Substitutions in a minibinder against a pyrrolo-quinoline quinone repeat protein

The target is a pyrrolo-quinoline quinone repeat domain-containing protein from Actinomycetes.

Target sequence: MAWAPDGTRVAGGTWEAEVLVWDPRTGELLQELIHSDQPTVQQAGFMEVVEFSPDGGHLLSGHETGSLVIWDAAGNATLRLELPDFLAGAGWSLDGGHVWAVTHDDQLLLFDVATGARTTLRRPQQFDLPDFQASAGWSLDGNHVWALTQDSQLLLFDAATGARTTLRRSRP

Starting binder sequence: MLYVAALDKDGRRKKIFIPDSEDLSVLKEKLQEGEEPAPVVAYDGKNEIIVKRKIDNGITVEEVADEVIEKYKEKLAQ

Computed backbone of the complex, before any changes:
């Protein structure tokens, strides 16, 4: 469940791959968005991500299969993105111009919101970890993406170049 | 890799990843841990759904697990 920055909307995902948006003051259901673009196929599984953009004008939904959708305020899907593996986490850059995403196999990807262009900051890793413990985020200076890997390495990537610095040792 | 997602009757998430290096038979044990699941979905290693079921009076956890294992093995053989 996620709150819009101005506190006027709250959103959550369902097992049926729906994104529901409410007015938290009144409890009124404002939108019912269908994540899948396949209207005859009943989807199932976790909506891993539901997040408002920093300015509140857009909504990001991410299904565990790696399907991401960006919605405008009217509820239209403006961008559909596909990850190369199961979704572990995703979110917005601080200025709303990018979406970062982490996969179950520890890939880190950056998507330009205006074009959908994908940049792969981290390639798949060779370890069999049983759960989704990877996380990532955008630095406060707006110039880096950080990632905590499943083997407890903290990585820092230059957002423009993809140059990587490892800040912690791996734990075998 | 086999991935199986389920909700238990209390709405808690079950996420089961079985690497190809492990025996698929562990799926039954993992699905039976804790509260019994209700909706179940399974994916192959290309993130495609291979099984979608609801566990209830007509379908058991063991039957769903057996179906998932069978379907996943069929996908690996392709």
């Amino acid at each position: 469940m996620a709150w819009a920055p101005d506190g006027t909307r709250v959103a959550g995902g369902t097992w049926e791959a729906e994104v529901l948006v409410w007015d938290p003051r009144t409890g009124e259901l404002l939108q019912e968005l269908i994540h899948s673009d396949q209207p005859t196929v009943q989807q199932a599984g976790f909506m891993e991500v539901v997040e408002f953009s920093p300015d509140g004008g857009h909504l990001l939904s991410g299904h565990e299969t790696g399907s991401l959708v960006i919605w405008d305020a009217a509820g239209n899907a403006t961008l559909r993105l596909e990850l190369p593996d199961f979704l572990a986490g995703a979110g917005w850059s601080l200025d709303g111009g990018h979406v970062w995403a982490v996969t179950h196999d520890d890939q880190l990807l950056l998507f330009d919101v205006a074009t959908g262009a994908r940049t792969t900051l981290r390639r798949p890793q060779q370890f069999d970890l049983p759960d989704f413990q990877a996380s990532a985020g955008w630095s406060l200076d707006g110039n880096h993406v950080w990632a905590l890997t499943q083997d407890s390495q903290l990585l820092l990537f230059d957002a423009a170049t993809g140059a990587r610095t490892t800040l912690r040792r791996s734990r075998p | 890799m086999l991935y199986v997602a389920a909700l238990d009757k209390d709405g808690r998430r079950k996420k089961i990843f079985i690497p190809d290096s492990e025996d698929l038979s562990v799926l039954k044990e993992k699905l039976q841990e804790g509260e019994e699941p209700a909706p179940v979905v399974a994916y192959d290693g290309k993130n495609e759904i291979i099984v979608k079921r609801k566990i209830d009076n007509g379908i058991t956890v063991e039957e769903v697990a057996d179906e998932v294992i069978e379907k996943y093995k069929e996908k690996l053989a392709q």

Every structure and binding outcome here is computed, and none is measured.

The first round makes Y3K+A6D in the binder, and predicted binding is far weaker. Binder Tyr3 hydrogen-bonds to target Glu64 and rests against target Phe86, while binder Ala6 only grazes the interface. The variant cannot be placed reliably, so its contacts are unknown. Losing the tyrosine is a plausible cost, though aspartate also tends to suit strands poorly.

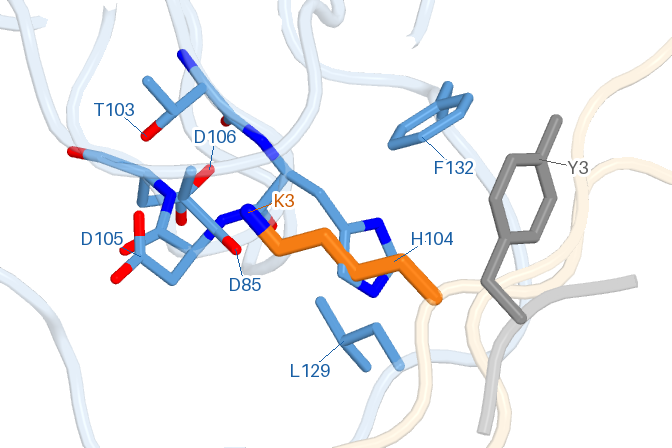
Y3K is overlaid on the earlier pose near target Asp85, His104 and Phe132, with the old side chain gray, the new one orange and target residues blue. Dashes in these pictures mark polar contacts in a single prediction; only those that persist from model to model count as bonds in the text.

Next, again from the starting design, L7F+F17V sends computed binding sharply down. Binder Leu7 lies against target Trp15 and Phe46, and binder Phe17 against target His104. No dependable complex emerges. Both positions stay hydrophobic, which suggests that size or shape matters at one or both.

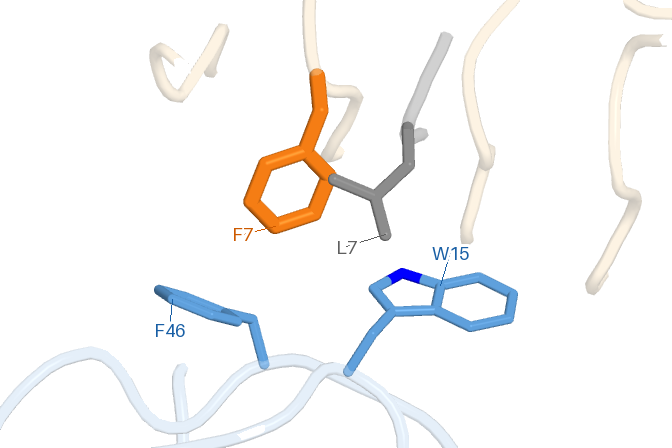
L7F is shown with target Trp15 and Phe46.

F17S+N47V is strongly disfavored by the calculation. It removes the ring beside target His104, along with the amide of binder Asn47 that hydrogen-bonds to the backbone of target Thr65. A valine side chain cannot make that bond, but with the new pose uncertain, either loss could be responsible.

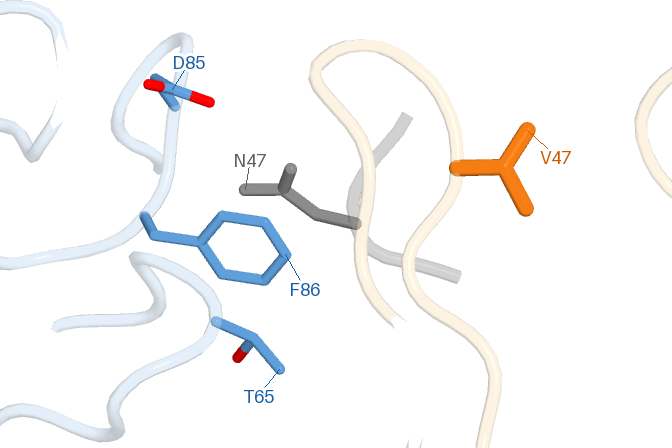
N47V is overlaid on the earlier pose beside target Thr65, Asp85 and Phe86.

With M1L+Y43F, predicted affinity is much lower. Binder Met1 touches target Phe86 and His104, and binder Tyr43 hydrogen-bonds to the target at Glu64 and the Ala44 backbone. Leucine is branched where methionine is flexible, and phenylalanine lacks the hydroxyl. The variant has no trustworthy pose, and this round cannot separate the two effects.

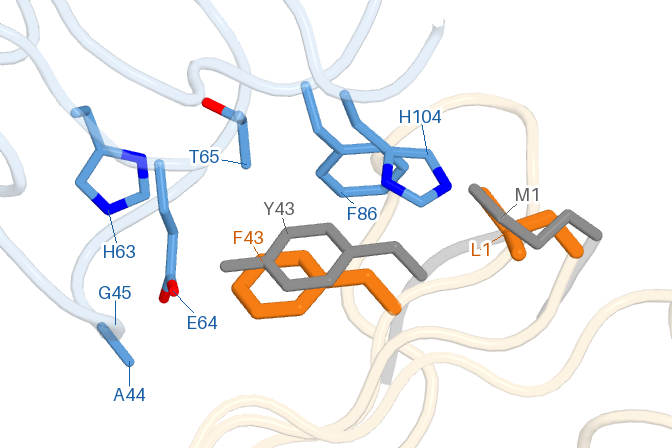
M1L+Y43F is shown with target Ala44, Glu64, Phe86 and His104.

L7H+K52G is predicted to be very harmful. Histidine puts a polar ring where leucine met the target's aromatic pair, and glycine removes the side chain of binder Lys52, which hydrogen-bonds to the backbone of target Gln42. Glycine may also loosen its strand, though there is no reliable complex to inspect.

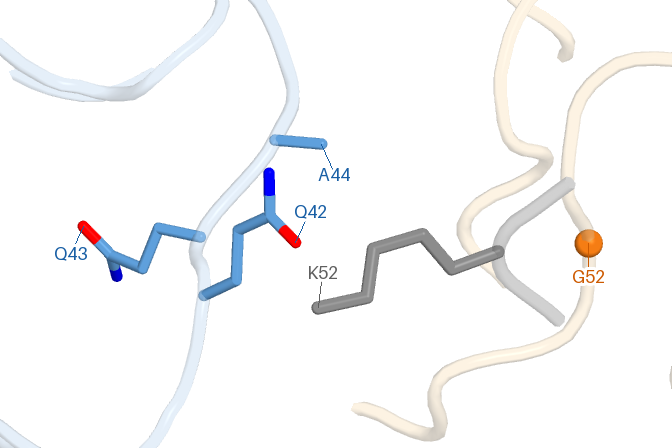
K52G is overlaid on the earlier pose near target Gln42, Gln43 and Ala44.

For L7K+Y43R, computed binding goes far down. Two uncharged binder residues that lie against target rings become long cations, and the binder's placement becomes uncertain. Lost packing at target Trp15, Phe46 or Phe86 is a reasonable guess.

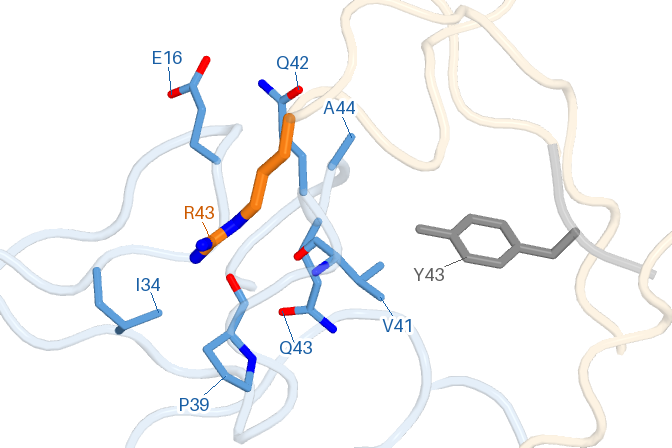
Y43R is overlaid on the earlier pose, with target Glu16, Gln42, Gln43 and Ala44.

M1N+Y43K gives much weaker predicted binding. Both original residues cover target Phe86, and no convincing pose is found without them. Lysine might in principle pair with target Glu64, but it lacks tyrosine's flat packing surface.

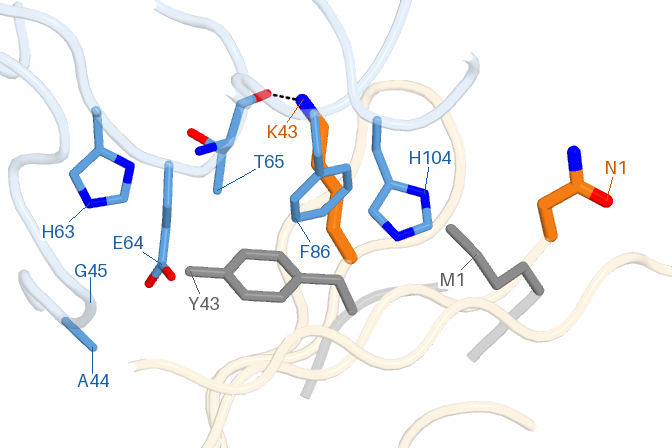
M1N+Y43K is shown with target Glu64, Thr65, Phe86 and His104.

The next round, F17I+P19H, lowers predicted affinity greatly. Binder Pro19 only brushes target Asp128, but may stiffen its loop. The new contacts are unresolved. Valine, serine and isoleucine at binder position 17 have now each appeared in a disfavored pair, hinting that the ring matters.

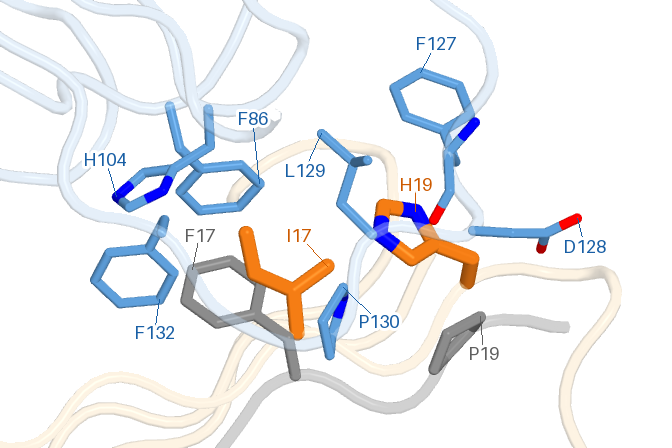
F17I+P19H is shown with target Phe86, His104, Asp128 and Phe132.

V40A+D44P is heavily disfavored by the calculation. Binder Val40 and Asp44 hardly reach target Trp15 and Phe86, respectively, so contacts do not explain why the variant lacks a clear pose. An effect on the binder's fold is possible. The starting sequence remains the best design so far.

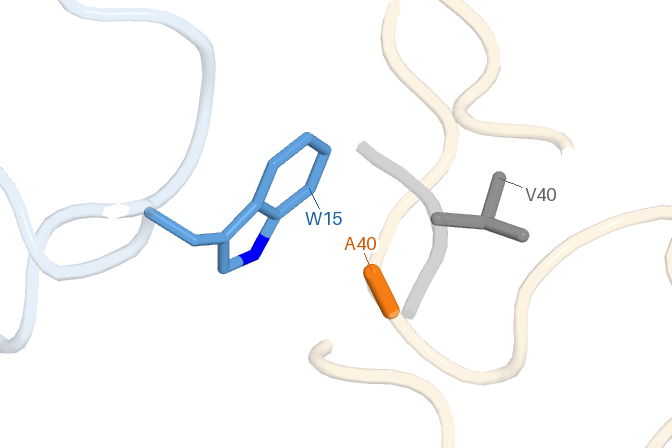
V40A is overlaid on the earlier pose beside target Trp15.

With A5S+Y43F, predicted binding is stronger. Binder Ala5 touched target Phe46, whereas the serine hydrogen-bonds to target Glu64. Binder Phe43 loses both of tyrosine's hydrogen bonds but still lies against target Glu64, Thr65 and Phe86. Among other shifts, binder Arg13 gains a salt bridge to target Glu64, and binder Phe17 reaches target Phe86. Since Y43F also appeared in a disfavored pair, its partner seems decisive, perhaps because serine gives the carboxylate another hydroxyl. Both substitutions are carried forward.

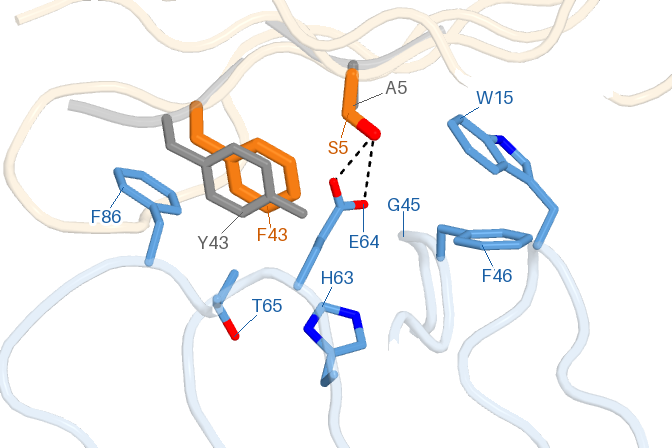
A5S+Y43F is shown with target Phe46, Glu64, Thr65 and Phe86.

R13N+K52M drives computed binding far below that of the best design so far. Binder Arg13 forms salt bridges with target Glu48 and Glu64, and binder Lys52 now forms one with target Glu16. The neutral replacements yield no credible pose, plausibly because these charge pairs are gone.

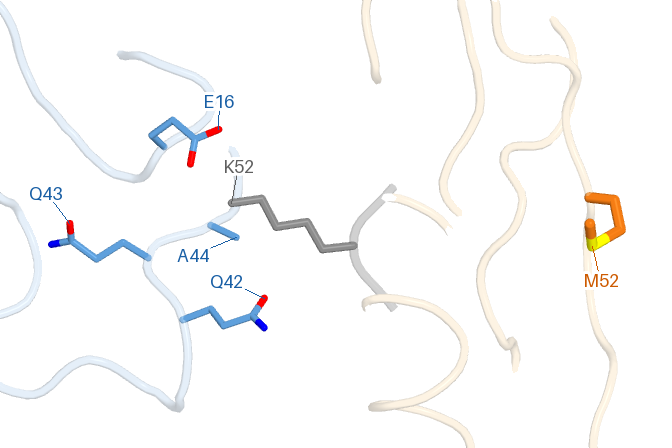
K52M is overlaid on the earlier pose near target Glu16, Gln43 and Ala44.

After S5N+V40S, predicted affinity is far lower. The variant's contacts cannot be assigned. Asparagine may be too large for the spot beside target Glu64 that accepts alanine or serine, or replacing binder Val40 may weaken its strand.

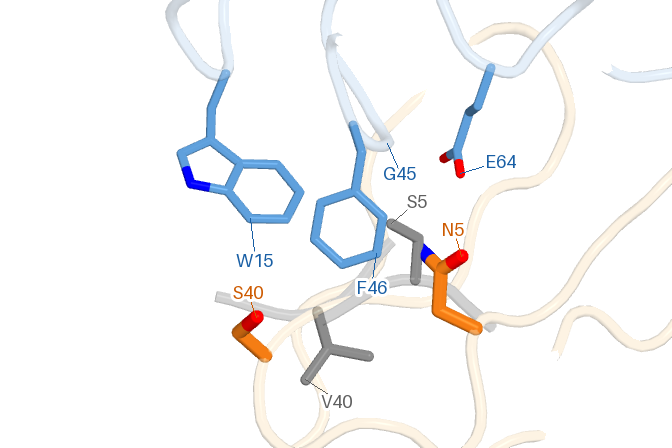
S5N+V40S is shown with target Trp15, Phe46 and Glu64.

L7E+F43Y is predicted to be helpful. The restored binder Tyr43 hydrogen-bonds to target Glu64 again and also touches target His63, while binder Glu7 makes less contact with target Phe46 than leucine did. The gain may come from serine and tyrosine hydroxyls now sharing one carboxylate, although neither substitution is tested alone. This becomes the best design so far.

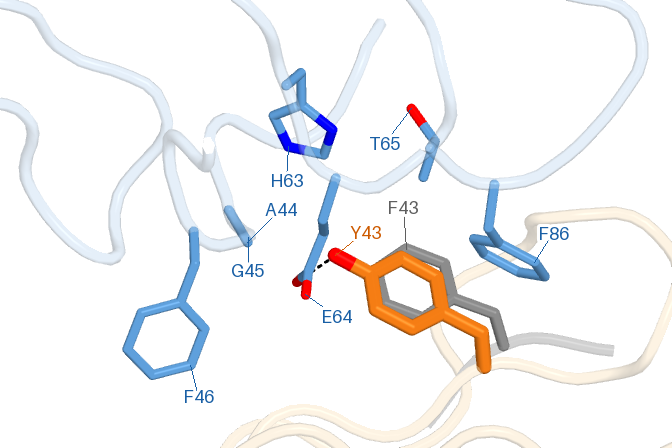
F43Y is shown with target His63, Glu64, Thr65 and Phe86.

P39K+N47K is favored by the calculation. Binder Lys39 leans on target Trp15, as proline did. Binder Lys47 keeps asparagine's hydrogen bond to the target backbone at Thr65 and adds others at Leu83 and Asp85. Its long chain and ammonium group seem well suited to gathering backbone carbonyls, though the credit may be shared. Both lysines are kept.

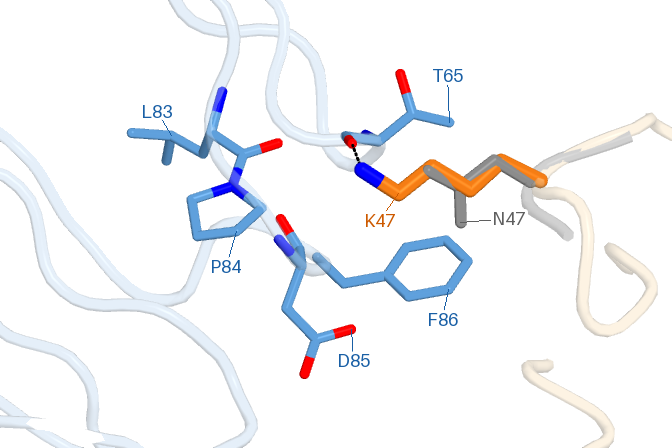
N47K is shown with target Thr65, Leu83, Asp85 and Phe86.

I49F+K54E is predicted to be harmless, leaving computed binding about level. Binder Phe49 adds target Gln42 to its contact with target Ala44, and binder Glu54 touches target Trp15 as lysine did. These positions appear tolerant, but the pair is not adopted.

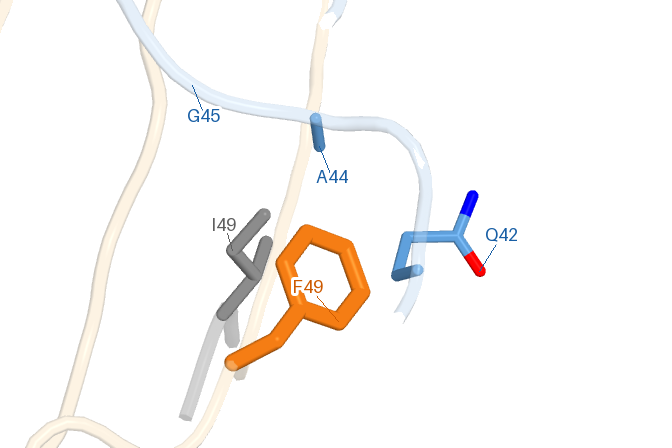
I49F is shown with target Gln42, Ala44 and Gly45.

E7Y+K15Y makes predicted binding much weaker. Binder Tyr7 rests on target Phe46, as the glutamate by now does. Binder Tyr15 reaches target His104 but trades lysine's salt bridge to target Glu48 for a hydrogen bond, and binder Met1 leaves target Phe86. The lost charge pair is a likely cost, and bulk at position 7 may add to it.

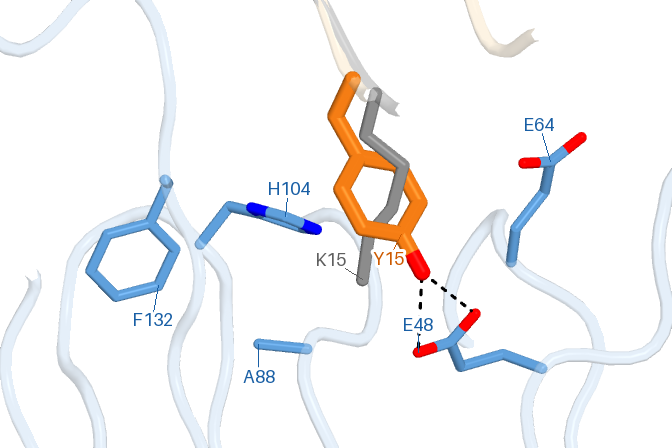
K15Y is shown with target Glu48, Glu64 and His104.

With S5R+R13I, computed binding goes steeply down. Binder Arg5 takes over the salt bridges to target Glu48 and Glu64, while binder Ile13 makes no lasting contact and binder Lys15 loses its packing against target Glu48. Supplying the same charge from another position apparently does not replace the serine and arginine together.

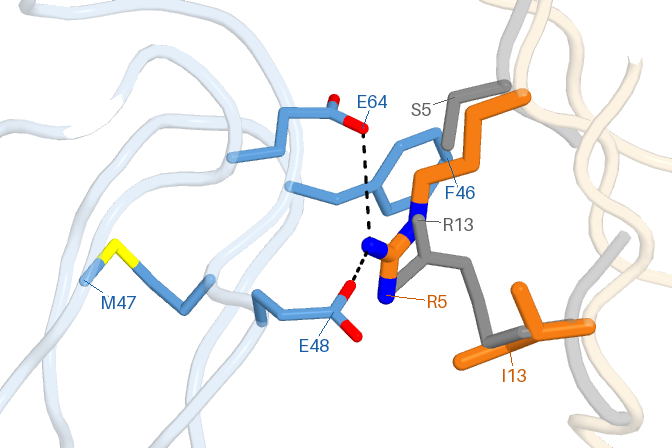
S5R+R13I is shown with target Phe46, Glu48 and Glu64.

The best design overall carries A5S+L7E+P39K+N47K, with position 43 back to tyrosine. Its predicted binding is far stronger than that of the starting design, and its interface is modelled with confidence.

Final binder sequence: MLYVSAEDKDGRRKKIFIPDSEDLSVLKEKLQEGEEPAKVVAYDGKKEIIVKRKIDNGITVEEVADEVIEKYKEKLAQ

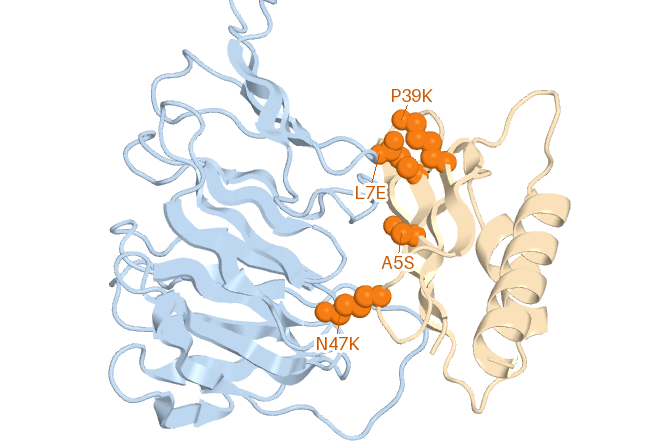
The final complex shows the target in pale blue and the binder in pale orange, with side chains that differ from the start as orange spheres.

The predictions favor a binder that surrounds target Glu64 with hydroxyls from Tyr3, Ser5 and Tyr43, and meets the target's acids with positive charge: binder Arg13 for target Glu48 and Glu64, binder Lys15 for target Glu48, and binder Lys52 for target Glu16. They also favor lysine at binder position 47, reaching the target backbone at Thr65, Leu83 and Asp85. Binder Met1 and aromatic rings at positions 3, 17 and 43 cover the patch formed by target Phe86 and His104, while binder positions 39, 49 and 54 appear more permissive.

The calculations disfavor variants that remove those rings, neutralize binder positions 13, 15 or 52, enlarge position 5 beyond serine, or put a ring or a lysine at position 7. Because every substitution is tried in a pair, each of these single-position preferences remains an inference.